Editing a minibinder against a Lichenibacterium dehydratase

The starting design is a 67-residue minibinder that lays two helices across a mostly helical surface of a dehydratase from Lichenibacterium. All structures and binding effects described here come from computation, not measurement.

Target sequence: MPDLYFEDFTAGAALAEAELTVAAEDAAFYAAAFGPGAAGPGDGGPHPPLPGWHVAALGMRLLFEAFLHRTAGLGGPGIEAVAWPCPVRVGDTLHFSATVAGARPSASRPGMGLVQLAITLRNQDRACVMTQENAVMVARRRSGAPRDGTETKA

Starting binder: MSREELKRMMEEIVKEAREYIDRAIRLAEELGIPVEEIERELEDKVFIHIVRAYALRWLLEKAERRR

Here is the predicted structure of the unmutated complex.
């Protein structure tokens, strides 16, 4: 059951955080499922950096774990911008953080609003490995539901 | 949603993405285009599949780890 609604996302606010350590098993999974085929390991090194979109996928997983799984989300346009300033390798610990860059009600759909997130992943050395701008449509909290003396019965 | 249904959903998503990527790589090889030049765009094209697969993996991992 969601317990975060549009009204819980205030511009400038810092949101819940999460972290993960990049496992070799995950690198193998991504390469087999989405990589360029049965090509051998990367040239010149036993541990090539993760592809940028792999890092982005981990970022979206961390977003989901941190707070999106609790959010009354209605989908949305998704990633609006992404950059990878520093590489990520197996064994790195990625720290997810996000702030609300903007939040506005929908004029055409009064039951929802648009939340714009500024997402950052940092490694164990506090270096930025990804920045991402992401938009999510979120339902507004209903109020004034006068059934049993509470506003809502979950 | 059973764990079995989550696994099946993930496998279908991965299969769809894998098929698209493999076909594009074959075409690039036929045209003499290095795969490295198109790799990022291929991943961008299937990114929604990648995100969905990782969300399902997270759900499966959480279920196996605790409850």
């Amino acid at each position: 059951m969601p317990d975060l609604y549009f009204e819980d996302f205030t511009a400038g606010a810092a949101l819940a955080e999460a972290e993960l350590t990049v496992a070799a098993e995950d690198a193998a999974f991504y390469a087999a499922a989405f990589g360029p085929g049965a090509a051998g390991p990367g040239d010149g090194g036993p541990h090539p950096p993760l592809p940028g979109w792999h890092v982005a996928a981990l970022g979206m997983r961390l977003l989901f774990e941190a707070f999106l799984h609790r959010t009354a989300g209605l989908g949305g346009p998704g990633i609006e911008a992404v950059a990878w300033p520093c590489p990520v390798r197996v064994g790195d610990t990625l720290h997810f953080s996000a702030t609300v860059a903007g939040a506005r009600p929908s004029a055409s759909r009064p039951g929802m609003g648009l939340v714009q997130l500024a997402i950052t992943l940092r490694n164990q050395d506090r270096a930025c490995v990804m920045t991402q701008e992401n938009a999510v449509m979120v339902a507004r909290r209903r109020s004034g539901a006068p059934r049993d003396g509470t506003e809502t019965k979950a | 949603m059973s764990r079995e249904e989550l696994k099946r959903m993930m496998e279908e998503i991965v299969k769809e993405a894998r098929e698209y990527i493999d076909r594009a790589i074959r075409l690039a090889e036929e045209l003499g285009i290095p795969v490295e030049e198109i790799e990022r765009e291929l991943e961008d094209k299937v990114f929604i599949h990648i995100v969905r697969a990782y969300a399902l993996r997270w759900l499966l991992e959480k279920a196996e780890r605790r409850r």

Residues belong to the binder unless marked as the target's. The first helix covers target F29, A33, F34 and P36, with R18 hydrogen-bonding to the target backbone. The second sets F47 against target W53 and Y54 against target F29 and Y30, while R57 and E61 form salt bridges with target D26 and R61, respectively. Each variant is built on and compared with the reference, the best design so far.

Q: What does D44E, a longer acid in the second helix, do?

A: Computed binding goes up, and this variant becomes the reference. Both acids lie against target W53, but the R40 backbone now hydrogen-bonds to that tryptophan, while Y54 loses contact with target Y30. The extra methylene may allow a better fit around the tryptophan.

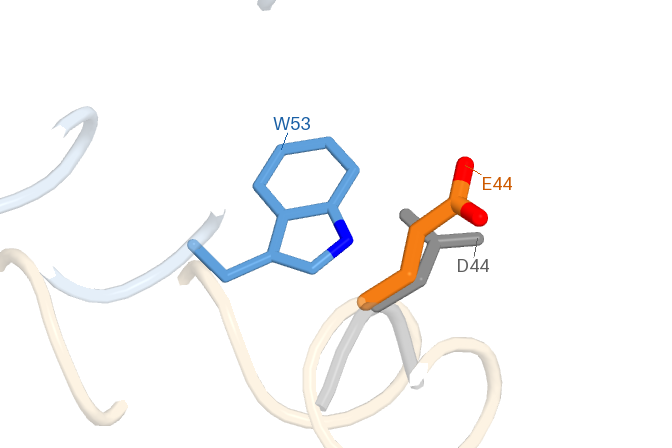
D44E beside target W53, with the old side chain gray, the new one orange and the target blue. These views use one predicted model apiece and draw its polar contacts as dashes; the discussion ignores those that don't recur across predictions.

Q: How does R40D/A55I fare?

A: It is predicted to stabilize the complex, and both edits are kept. Position 40 gives up its hydrogen bond to target W53 and its contact with target W84. I55 puts more hydrocarbon against target F64, which W58 now also touches, and Y54 regains target Y30. Either the charge reversal or the added packing could be responsible.

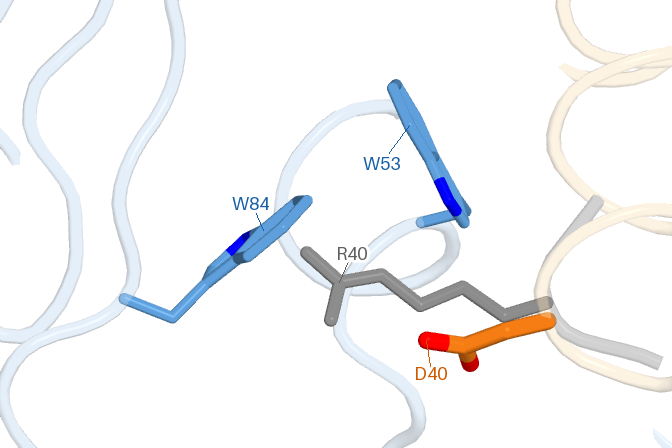
R40D with target W53 and W84.

Q: What if E44L makes position 44 hydrophobic?

A: Computed binding drops sharply. Leucine still meets target W53, but Y54 shifts its hydrogen bond from the side chain of target D26 to its backbone, and W58 leaves target H69. Despite some new packing elsewhere, position 44 seems to favor an acid.

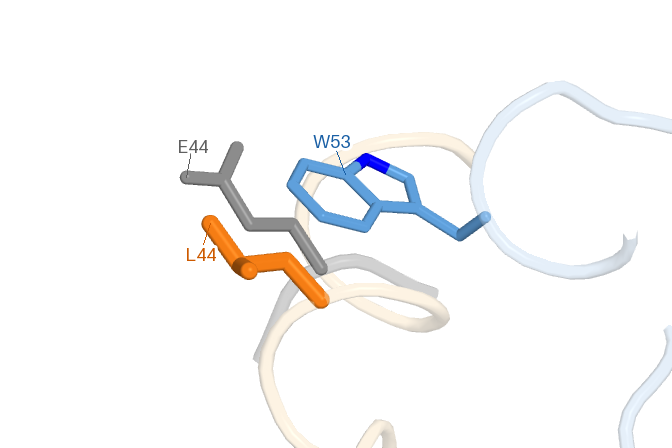
E44L beside target W53.

Q: What follows from I50K/I55L?

A: The pair is predicted to be deleterious. K50 hydrogen-bonds to target Y30, while E43 loses both its bond and its packing there. L55 stays against target F64. A charge beside the rings of target Y30 and F34 is plausibly costly, though the edits are not tested separately.

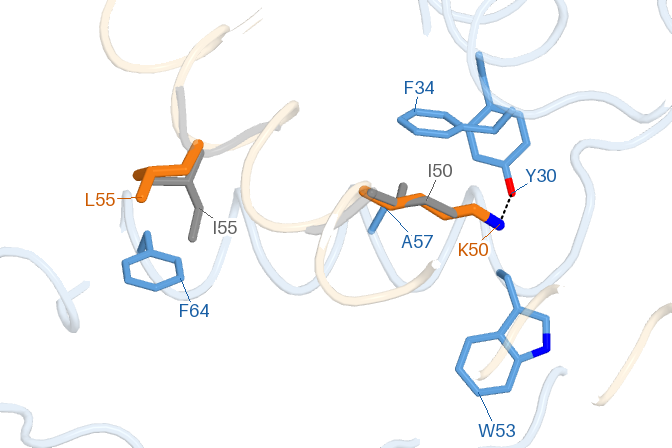
I50K/I55L with target Y30, F34, W53, A57 and F64.

Q: Does shrinking a second-helix histidine with H49S matter?

A: Computed binding goes down. Both residues only graze target F34. Elsewhere, Y54 loses target Y30 and V51 gains target A57, small shifts that do not clearly explain the result.

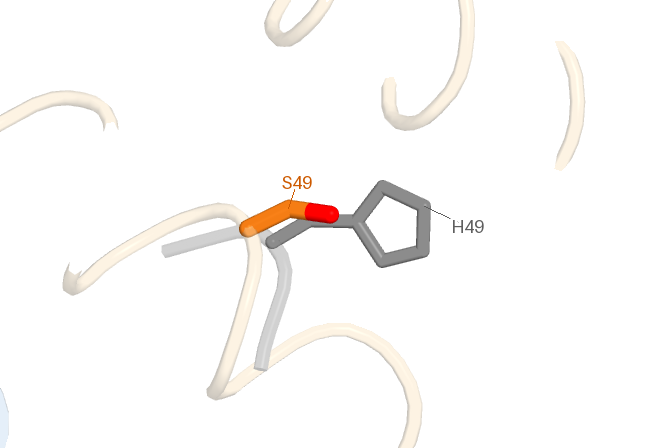
H49S, with no target residue near enough to be drawn.

Q: How does R57K, which keeps the positive charge, compare?

A: It is predicted to be roughly neutral, so the reference stands. Lysine still rests on target F29 but lacks the salt bridge to target D26, suggesting that this bridge adds little.

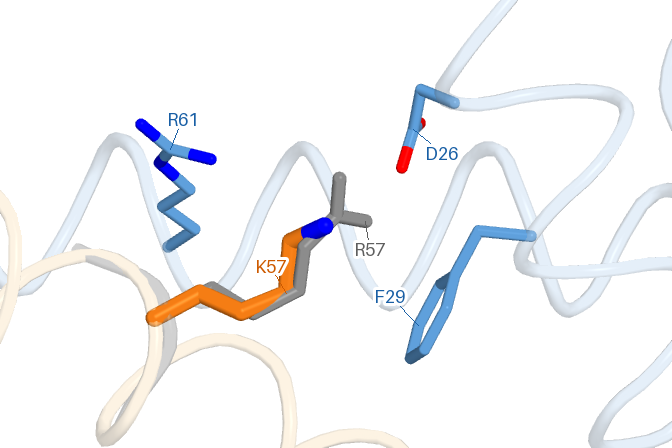
R57K with target D26, F29 and R61.

Q: What does R18L do in the first helix?

A: It is predicted to destabilize the complex severely. Arginine hydrogen-bonds to the backbone of target A32, A33 and G35, where a helix ends and carbonyl groups are typically available. A leucine side chain cannot donate such bonds. The variant cannot be placed reliably, so its contacts are unknown.

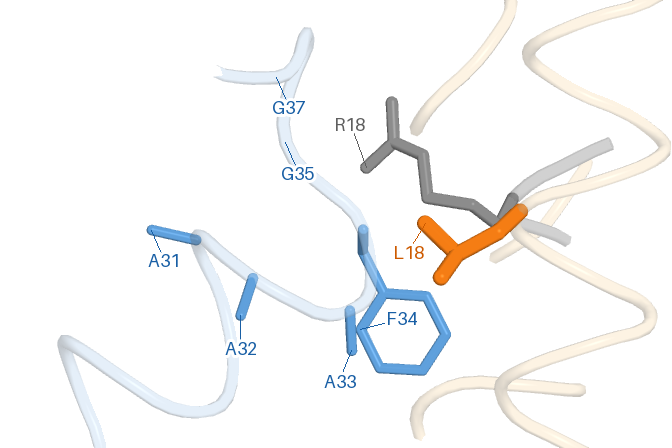
R18L with target A31 through G35 and G37.

Q: What happens with E43R/F47G?

A: Computed binding falls steeply. R43 keeps target W53 but loses the hydrogen bond and packing with target Y30. Glycine removes a ring that spanned target W53, A56, A57, M60 and I79. Uncovering this hydrophobic patch probably hurts, but both edits may contribute.

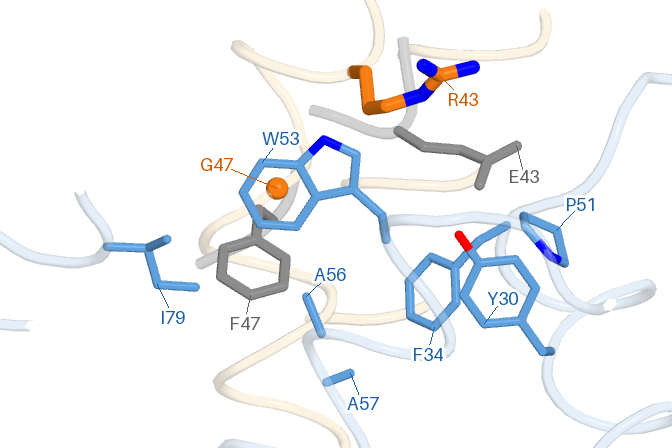
E43R/F47G with target residues including Y30, W53, A56, A57 and I79.

Q: And R18G, which removes a side chain altogether?

A: It is predicted to be strongly deleterious. Glycine makes no lasting contact with the target, and the hydrogen bonds to its backbone vanish. Since leucine also fares badly, losing those bonds is the likely common cause.

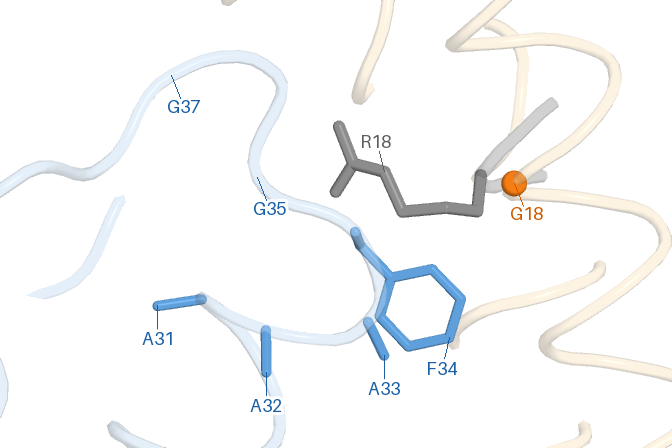
R18G with target A31 through G35 and G37.

Q: What about R18E/Y54W, with an edit in each helix?

A: Computed binding goes far down, and no dependable bound arrangement emerges. Glutamate is a poor partner for backbone carbonyls. Tryptophan is bulkier than Y54 and lacks its hydroxyl, so the bonds to target D26 and H54 may suffer. However, other replacements of R18 cause large losses alone, leaving the effect of Y54W unresolved.

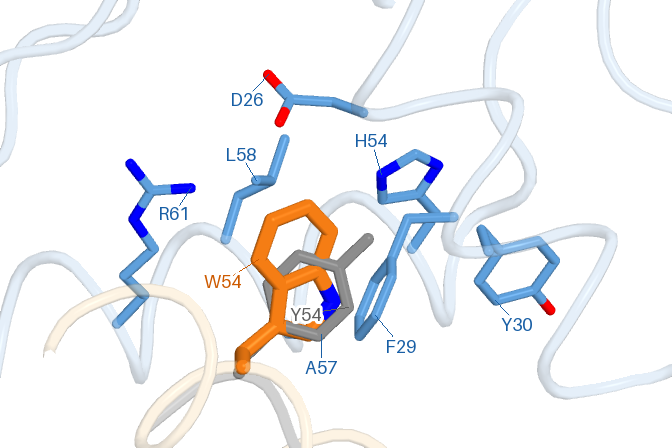
Y54W with target D26, F29, Y30, H54, A57, L58 and R61.

Q: What does L59E do, toward the end of the second helix?

A: Computed binding is about unchanged, and the edit is not kept. Leucine has no persistent target contact here, and glutamate only brushes target F64, so the charge probably stays in solvent.

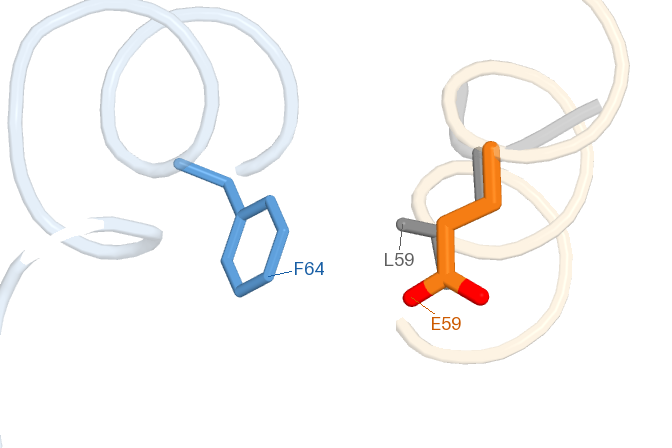
L59E near target F64.

Q: How does R23E/E44D turn out?

A: It is predicted to destabilize the complex. Neither residue at position 23 engages the target, and D44 still touches target W53. The loss fits the earlier advantage of glutamate at 44, though a contribution from R23E cannot be excluded.

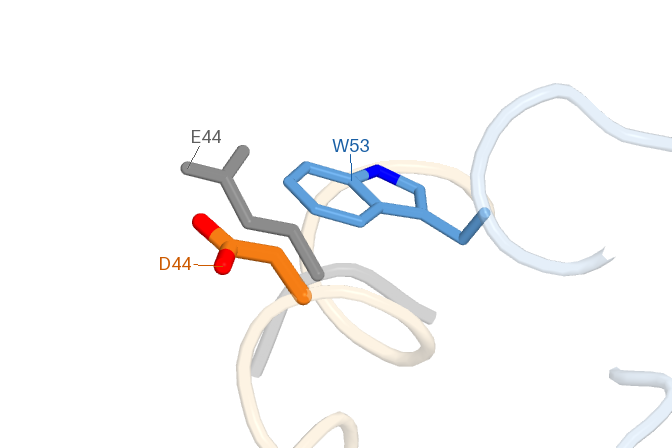
E44D beside target W53.

Q: What does reversing a charge with D40K do?

A: Computed binding goes down. Either residue scarcely reaches target W53, yet Y54 and W58 shift their contacts as they do with E44L. Both edits remove an acid, which suggests that negative charge suits this stretch of the binder.

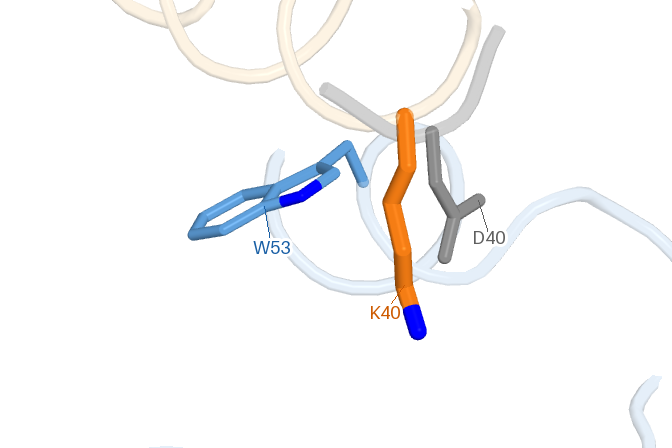
D40K near target W53.

Q: What is the effect of M10L/E39A/W58Y?

A: The combination is predicted to be beneficial and becomes the reference. L10 lightly touches target F29, and A39 keeps the contact with target P36. Y58 retains target R61, F64 and E65 but not H69, while L59 now settles against target F64. The smaller ring may let this end fit more closely, but no single edit can be credited.

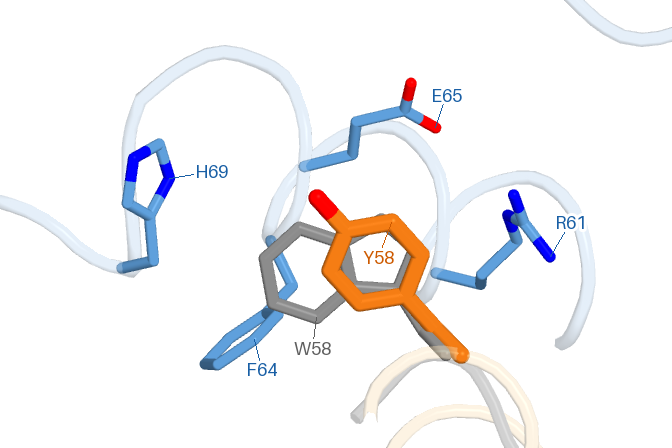
W58Y with target R61, F64, E65 and H69.

Q: Does E36P/V51A/R67Q change anything?

A: It is predicted to be about neutral, and the reference stays. Positions 36 and 67 remain off the interface. Alanine at 51 still reaches target M60, so valine's extra bulk seems dispensable.

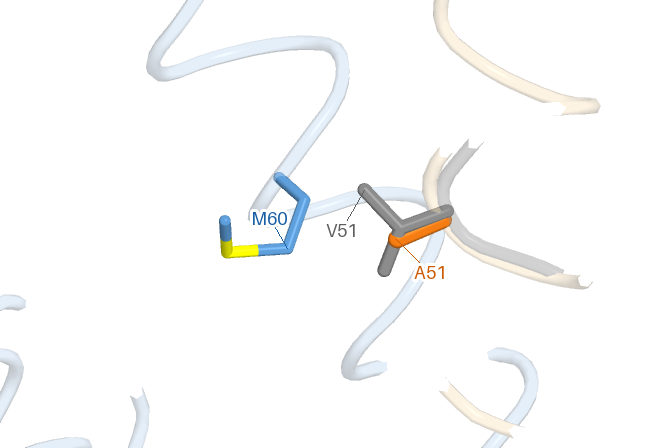
V51A beside target M60.

Q: What if F47L trades an aromatic ring for a branched side chain?

A: The edit is predicted to be deleterious. Leucine holds on to target W53 and I79 but loses target A56, A57 and M60. Hydrophobicity alone appears insufficient without the ring's reach across the patch.

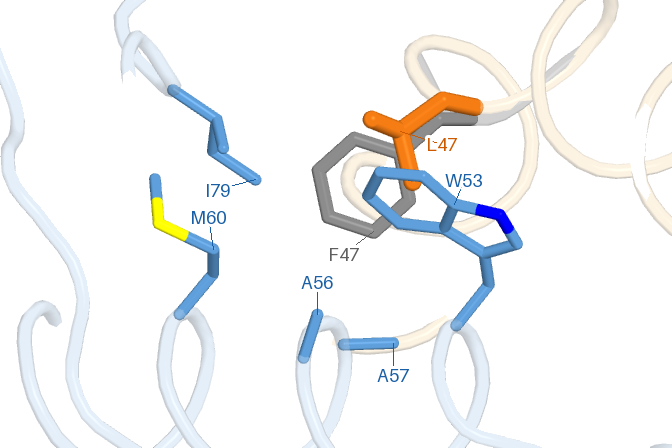
F47L with target W53, A56, A57, M60 and I79.

Q: How does E29R/V51A compare?

A: Computed binding holds roughly level, and neither edit is kept. Position 29 makes no stable target contact with either charge, and A51 again meets target M60, supporting the idea that a small side chain suffices there.

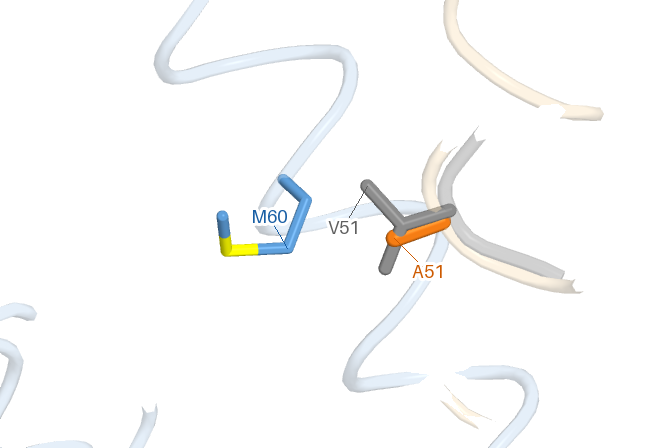
V51A with target M60.

The best design overall is M10L/E39A/R40D/D44E/A55I/W58Y. Its computed binding is far better than that of the start, and its interface is predicted with confidence.

Final binder: MSREELKRMLEEIVKEAREYIDRAIRLAEELGIPVEEIADELEEKVFIHIVRAYILRYLLEKAERRR

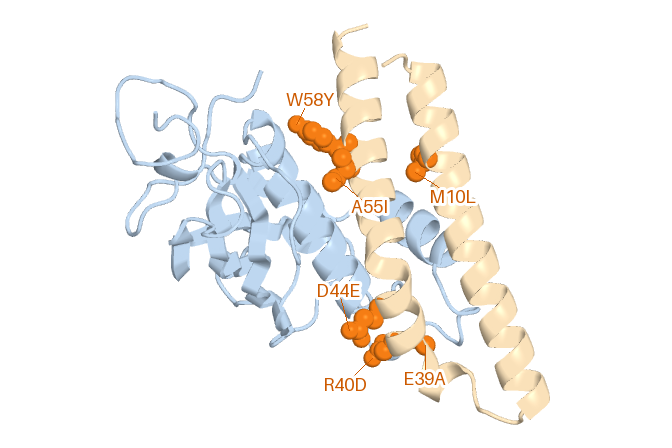
The final complex, with the target pale blue, the binder pale orange and side chains that differ from the start as orange spheres.

For this target, the predictions favor arginine at 18 to bond with the backbone of target A32, A33 and G35, phenylalanine at 47 to span the hydrophobic patch around target W53, and glutamate over aspartate or leucine at 44. At 40, they prefer aspartate to lysine. With less certainty, since the evidence comes from combined edits, they favor E43 and I50 against target Y30, and I55 and Y58 around target F64. Y54 supplies both packing and hydrogen bonds, but is never edited alone.

Lysine at 57 and alanine at 51 appear tolerated, as does glutamate at 59 when tested beside W58. The predictions argue against replacing R18, shrinking F47, removing the acids at 40 and 44, putting serine at 49 and, more tentatively, placing a charge at 50.